The binder covers a surface of an N-acetyltransferase domain-containing protein from Corynebacterium that is made of exposed strands, the end of a helix with the loop that follows it, and the proline-rich C-terminal tail. It is a minibinder of 72 residues with three helices.

Target sequence: MSLTIVPATPAHFPAIIDVLVEAFVHDPGFARLIPQPDPQAKKLRALFDLQIHKQYAAFGNIDIAMDEEGSLVGVSLWDRPDGNHSLKDQVKLLPHLVHIFGVKTAHLVAAELHSARFHPKFPHWYLYVIATKESARGTGVGTELLGSGIARAGDEAIYLEATSTRAAQLYHRLGFVSLGYIPSNAEGPQELAMWRPPTLPTT

Starting binder sequence: MKKEELKKLAKKKAEELAKKGYTFEQIASKALSDVARIMDKNAKDPKDYETYLPLFLEIEEYLEEEEEELKK

Structure prediction before any mutation:
């Protein structure tokens, strides 16, 4: 499959949100975050809509994979090393989160604070989510999105959390090393913290 | 390797890099990356990874505590 990886524009956002909801509606990690029941994935969709419009559009990088016919078949959301990955940025989103989740916003905030503890403290790119449209799975879309993000990072480090053995094996081939499983009280697969080291400049 | 051996290795690597004029962020990031690579190489089964992340973060914190000494 011949793929083109490009930055998203606002015209792409509805299709991006559709791909994200399709990819994560049955994901155990997001199932623990989103208050249940969530019929037709309305809350999950609202969360991704908020993140795309209020976080990643301005402060991150949104990459999309386009097939030869110009159809959007994949997306990746990246936090920049100098981006807003702090508690302050969560506070700015809080009114929007309360609008979507009500009092259950506290659960989401607690989960984000837990995850933040395990990021290395030194500058890095963070791959938040990567998704392939169901009809394009197994055709190399994820690998192309990763390759583009790695090329953009250059000498800078990358952090991510692998959710499957297959994903971890791919990340190992791309130069990531395993830091260890993220501690969790929840049942189900643990996330594996992985790190792609920076390259030091020649002195 | 045990925690104290990994801390000693991290500090030794960081001291070598400090002599070359790298910034603390460069020094700590590279030293921690080398430690992570050793831990990953020495893992014998998936269960080893259950304890590795807290250990890695302790070594990160240790290097942060040593920042002022390393800048000298």

All structures and effects described here come from computational prediction, and none has been measured.

At the start, binder Leu17, Tyr22 and Gln26 gather around Leu200 in the target's tail. Helix 2 runs past target Phe122, Trp195 and Pro197, while helix 3 lies along the strand from Ser178 to Tyr181 and reaches the loop from Pro120 to Phe122. Throughout, residues numbered above 100 belong to the target and the rest to the binder. Each design makes one swap in the reference, the best design up to that point, and is compared with it.

## Design 1: Ser33 to Ala

Ser33, in helix 2, hydrogen-bonds to target Trp195 and rests against Pro197. With alanine in its place, predicted affinity increases, and this design becomes the reference.

Ala33 keeps the Pro197 contact without the hydrogen bond. Nearby, Ser29 meets target Pro198 and Ala36 meets Val177, while Asp40 leaves Ser178 and Phe56 leaves Pro120. A small, helix-favoring side chain may settle better on this largely nonpolar patch.

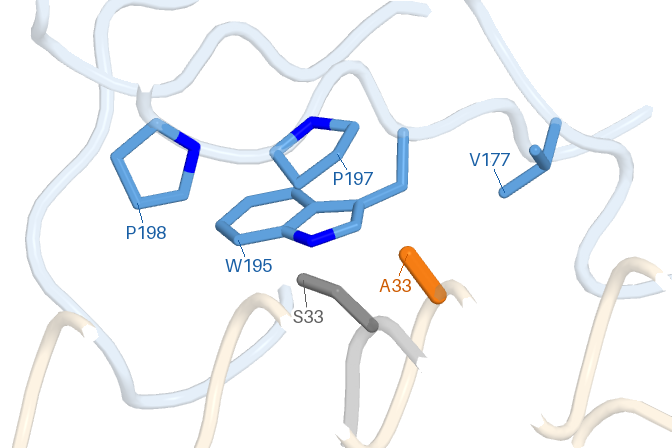
Ser33 to Ala, with the old side chain in gray, the new one in orange, and target Val177, Trp195, Pro197 and Pro198 in blue. The close-ups each come from a single predicted structure, whose polar contacts are dashed; only those that persist from model to model count as bonds in the text.

## Design 2: Glu50 to Gln

Glu50, in helix 3, only grazes target Tyr181 and Gln190. Predicted affinity decreases with the neutral amide, so the swap is dropped. Gln50 lies against Tyr181 and hydrogen-bonds to Gln190, gains that do not explain the decrease.

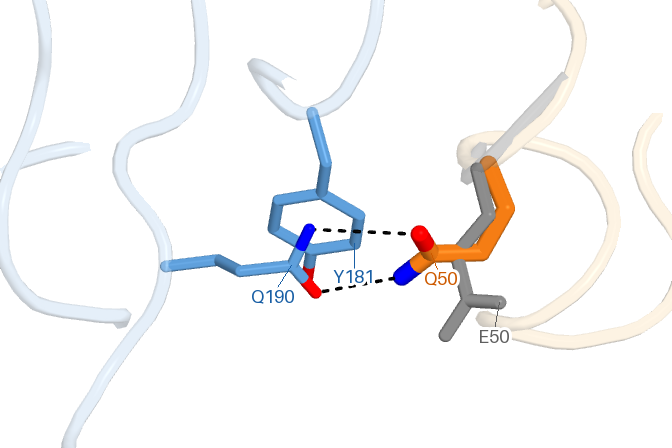
Glu50 to Gln, beside target Tyr181 and Gln190.

## Design 3: Glu60 to Met

From helix 3, Glu60 contacts target Pro120, Lys121 and Phe122 and forms a hydrogen bond with the Lys121 backbone. The swap decreases predicted affinity, and the reference stands.

Met60 still touches Pro120 and Phe122 but loses Lys121 altogether. Nonpolar contact probably cannot make up for the carboxylate's bond to the loop backbone.

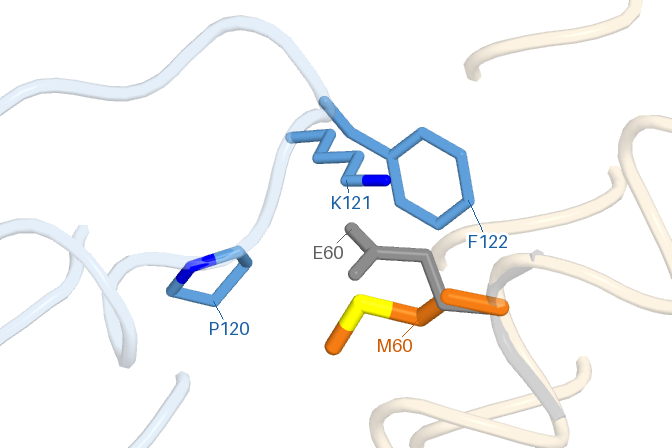
Glu60 to Met, at target Pro120, Lys121 and Phe122.

## Design 4: Lys30 to Asn

Lys30, in helix 2, lies against Pro197 and Leu200 of the target's tail. Here predicted affinity increases, and Asn30 joins Ala33 in the reference.

Asparagine preserves both contacts and adds a hydrogen bond to the backbone of target Pro198. Its short amide appears well placed to hold a tail whose prolines offer backbone carbonyls as their only polar partners.

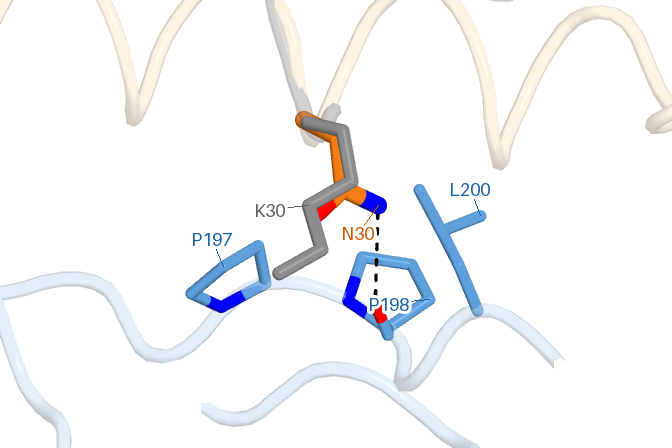
Lys30 to Asn, with target Pro197, Pro198 and Leu200.

## Design 5: Ala28 to Met

Ala28, in helix 2, touches the ring of target Phe122. When it is lengthened to methionine, predicted affinity decreases, so alanine stays.

Met28 finds no stable partner on the target. Leu32 gains Phe122, and both Leu32 and Ala33 gain Trp195, but the Ser29 backbone loses its hydrogen bond to Trp195, and Asn30 loses Pro197 and its bond to Pro198. The larger residue may shift helix 2 out of position for these bonds.

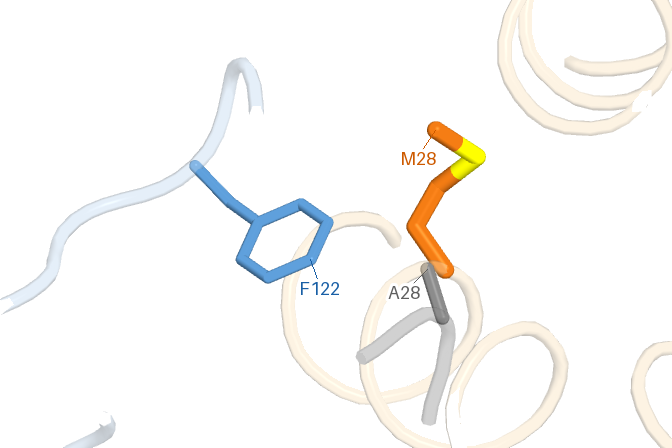
Ala28 to Met, near target Phe122.

## Design 6: Glu50 to Gln

This swap recurs on a reference that now carries Asn30, with Glu50 still at the fringe of target Tyr181 and Gln190. Predicted affinity is essentially unchanged, and Glu50 is retained.

Gln50 again contacts Tyr181 and bonds to Gln190. In neither background do these extra interactions bring a predicted benefit.

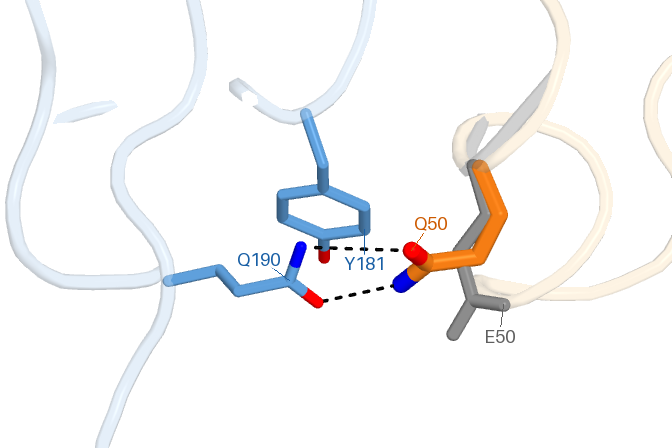
Glu50 to Gln, with target Tyr181 and Gln190.

## Design 7: Tyr52 to Val

Tyr52, in helix 3, makes only glancing contact with target Leu179 and Gly180. Predicted affinity decreases sharply with valine, which is discarded.

Val52 still brushes Leu179, and so small a change in contacts does not account for the loss. The aromatic ring may support the binder's own fold, and a beta-branched residue is also less suited to a helix.

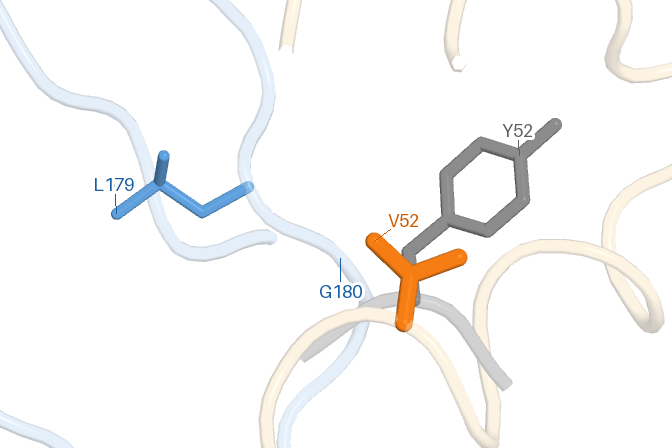
Tyr52 to Val, near target Leu179 and Gly180.

## Design 8: Ala33 to Met

Ala33 rests its methyl group on target Pro197. Methionine at this helix 2 position brings a large decrease in predicted affinity, and Ala33 remains.

Met33 reaches Val177 and Trp195 as well as Pro197, and Phe24 and Leu32 gain target Phe122. Yet, as in design 5, Ser29 and Asn30 lose their hydrogen bonds to Trp195 and Pro198. The added bulk seems to prop the helix away from the tail.

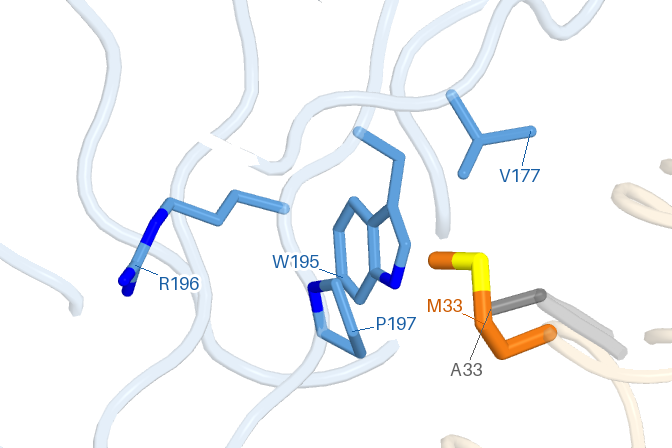
Ala33 to Met, among target Val177, Trp195, Arg196 and Pro197.

## Design 9: Phe56 to Arg

Phe56, in helix 3, leans on Leu179 of the target strand. Predicted affinity decreases after this swap, and the reference is kept.

Arg56 maintains that contact and hydrogen-bonds to the backbones of Ser178 and Leu179, while binder Leu53 loses its backbone bond to Leu179. One possibility is that fitting a long, positively charged side chain against the strand costs more than its bonds return.

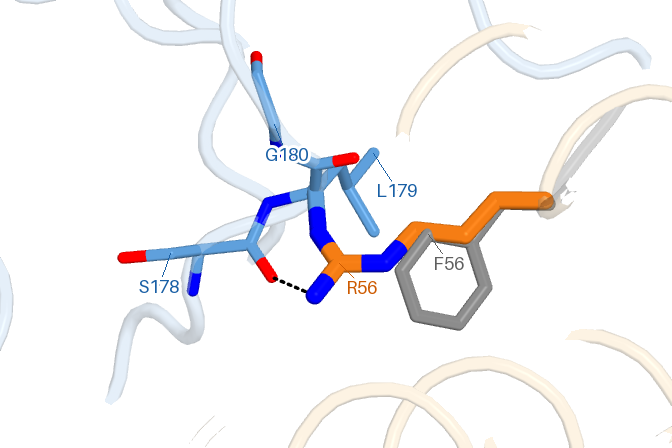
Phe56 to Arg, along target Ser178, Leu179 and Gly180.

## Design 10: Asn30 to Tyr

Asn30, in helix 2, touches target Pro197 and Leu200 and bonds to the Pro198 backbone. With tyrosine, predicted affinity decreases greatly, so asparagine is retained.

Tyr30 contacts all three tail residues but makes no hydrogen bond to them. Since lysine also lacks that bond and fares worse than asparagine, a well-placed polar group probably matters more here than surface covered. The ring's bulk may add to the penalty.

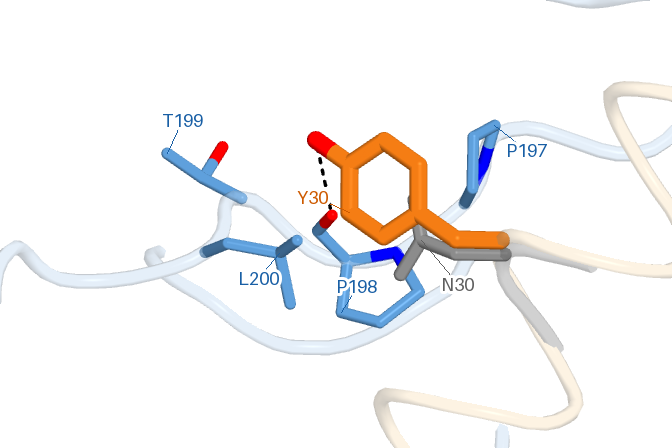
Asn30 to Tyr, beside target Pro197, Pro198, Thr199 and Leu200.

## Design 11: Tyr52 to Phe

This swap removes the hydroxyl from Tyr52, which skims target Leu179 and Gly180. Predicted affinity holds about level, and the reference keeps tyrosine.

Phe52 makes the same faint contacts. Taken with the valine result, this suggests that the ring matters and the hydroxyl is dispensable.

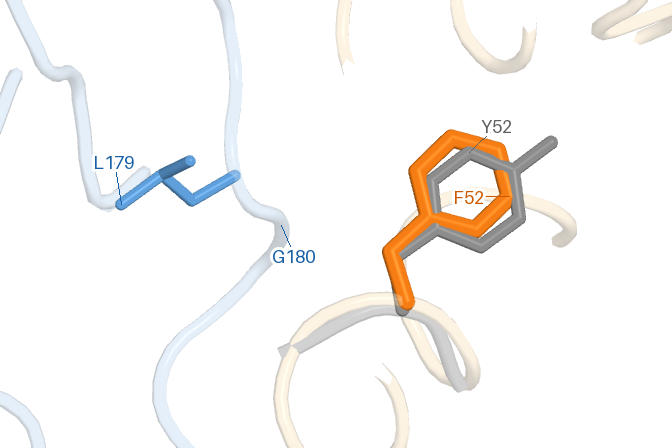
Tyr52 to Phe, near target Leu179 and Gly180.

## Design 12: Phe56 to Glu

An acidic side chain replaces the ring of Phe56 that lies on target Leu179. There is no appreciable change in predicted affinity, and the swap is not carried forward.

Glu56 also contacts Leu179, presumably through its methylene groups, while Leu32 gains target Pro120 and Glu60 loses its packing against Lys121. The ring thus seems optional, and arginine's penalty more likely reflects its length or positive charge.

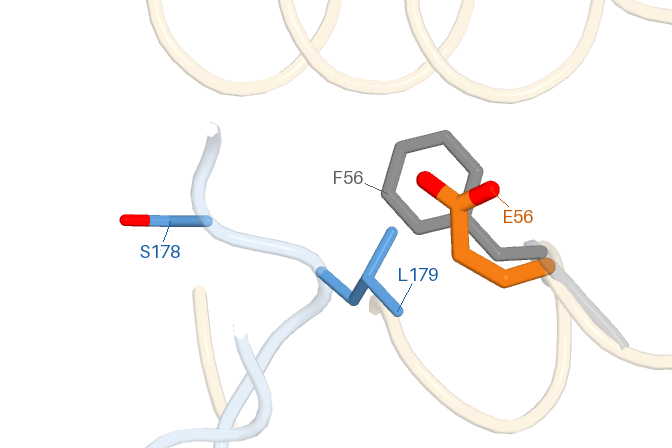
Phe56 to Glu, with target Ser178 and Leu179.

## Design 13: Ser29 to Gly

Ser29, in helix 2, touches target Phe122, Trp195 and Pro198, and its backbone hydrogen-bonds to Trp195. Removing the side chain increases predicted affinity, and Gly29 enters the reference.

Glycine keeps only the backbone bond, but Phe24 now meets target Phe122, and Leu32 meets Pro120 and Trp195. Helix 2 probably draws closer to the target, outweighing glycine's usual cost in a helix. The backbone bond between Leu53 and Leu179 is lost here too, so its loss alone is unlikely to explain design 9.

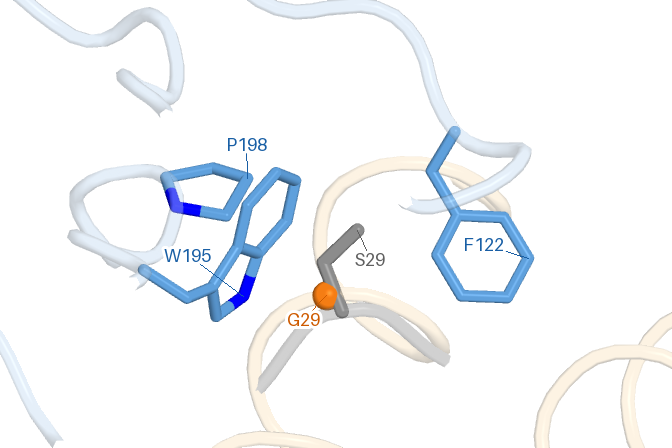
Ser29 to Gly, facing target Phe122, Trp195 and Pro198.

## Design 14: Glu60 to Ile

Glu60 still spans the target loop from Pro120 to Phe122 and bonds to the Lys121 backbone. Isoleucine decreases predicted affinity and is set aside.

Ile60 touches all three loop residues but cannot form the hydrogen bond, and Asn30 loses contact with target Pro197. Both nonpolar swaps at position 60 forfeit the same bond, making it the likely common cause.

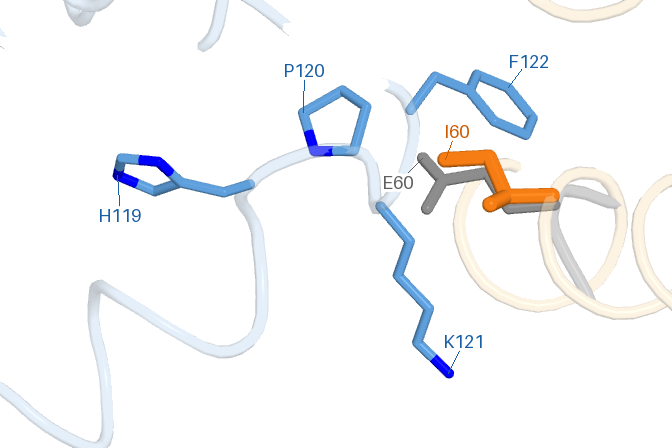
Glu60 to Ile, at target His119, Pro120, Lys121 and Phe122.

## Design 15: Glu25 to Asn

Glu25, early in helix 2, sits against target Pro123. Predicted affinity stays much the same with asparagine, leaving the reference as it is.

Asn25 keeps the Pro123 contact, while Tyr22 loses target Thr203. Neither the negative charge nor that contact at the tail's tip appears essential.

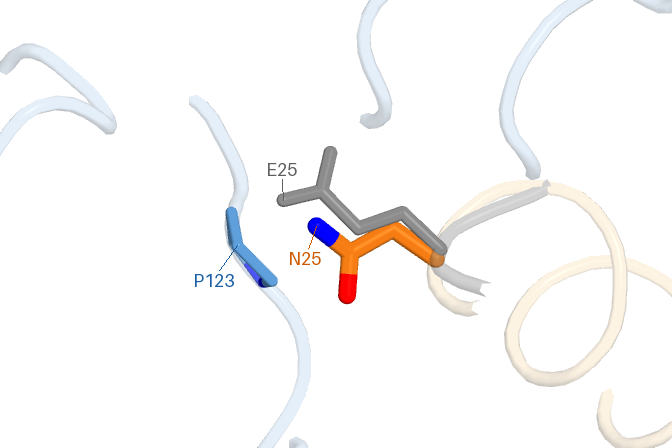
Glu25 to Asn, next to target Pro123.

## What the target asks of a binder

The best design overall is design 13, which combines Ser33 to Ala, Lys30 to Asn and Ser29 to Gly. Its predicted affinity is far higher than that of the starting binder, and its interface is modelled with confidence.

Final binder sequence: MKKEELKKLAKKKAEELAKKGYTFEQIAGNALADVARIMDKNAKDPKDYETYLPLFLEIEEYLEEEEEELKK

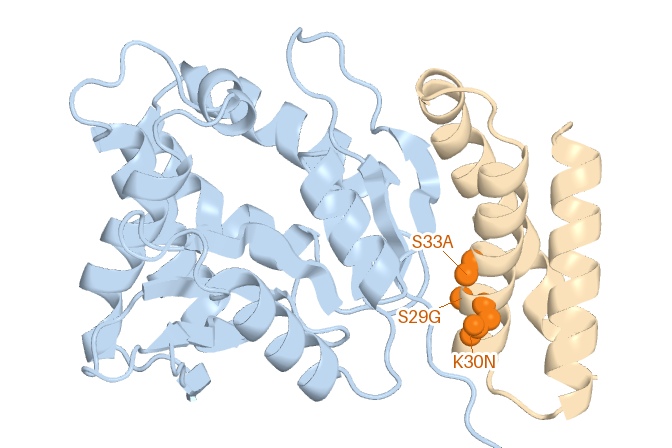
The final complex, with the target in pale blue, the binder in pale orange, and the swapped residues Gly29, Asn30 and Ala33 as orange spheres.

The predictions favor a compact face on helix 2 where it meets target Trp195 and the tail: glycine at position 29, alanine at 33, and at 30 a short amide that bonds to the Pro198 backbone. Around this center, Leu17, Tyr22 and Gln26 contact target Leu200, Phe24 and Ala28 meet Phe122, and Leu32 touches Pro120 and Trp195. On helix 3, Tyr49, Leu53 and Leu57 cover the target strand and Phe118. Of these surrounding residues, only Ala28 is tested by a swap.

Helix 3 is also predicted to do best with glutamate at position 60, bonded to the Lys121 backbone, and an aromatic ring at 52. Position 56 accepts phenylalanine or glutamate, and position 25 glutamate or asparagine, while glutamine at 50 offers no advantage. The predictions disfavor bulky residues at 28, 30 and 33, valine at 52, arginine at 56 and nonpolar residues at 60. On this surface they reward a close fit of helix 2, with its hydrogen bonds intact, over the extra contacts of larger side chains.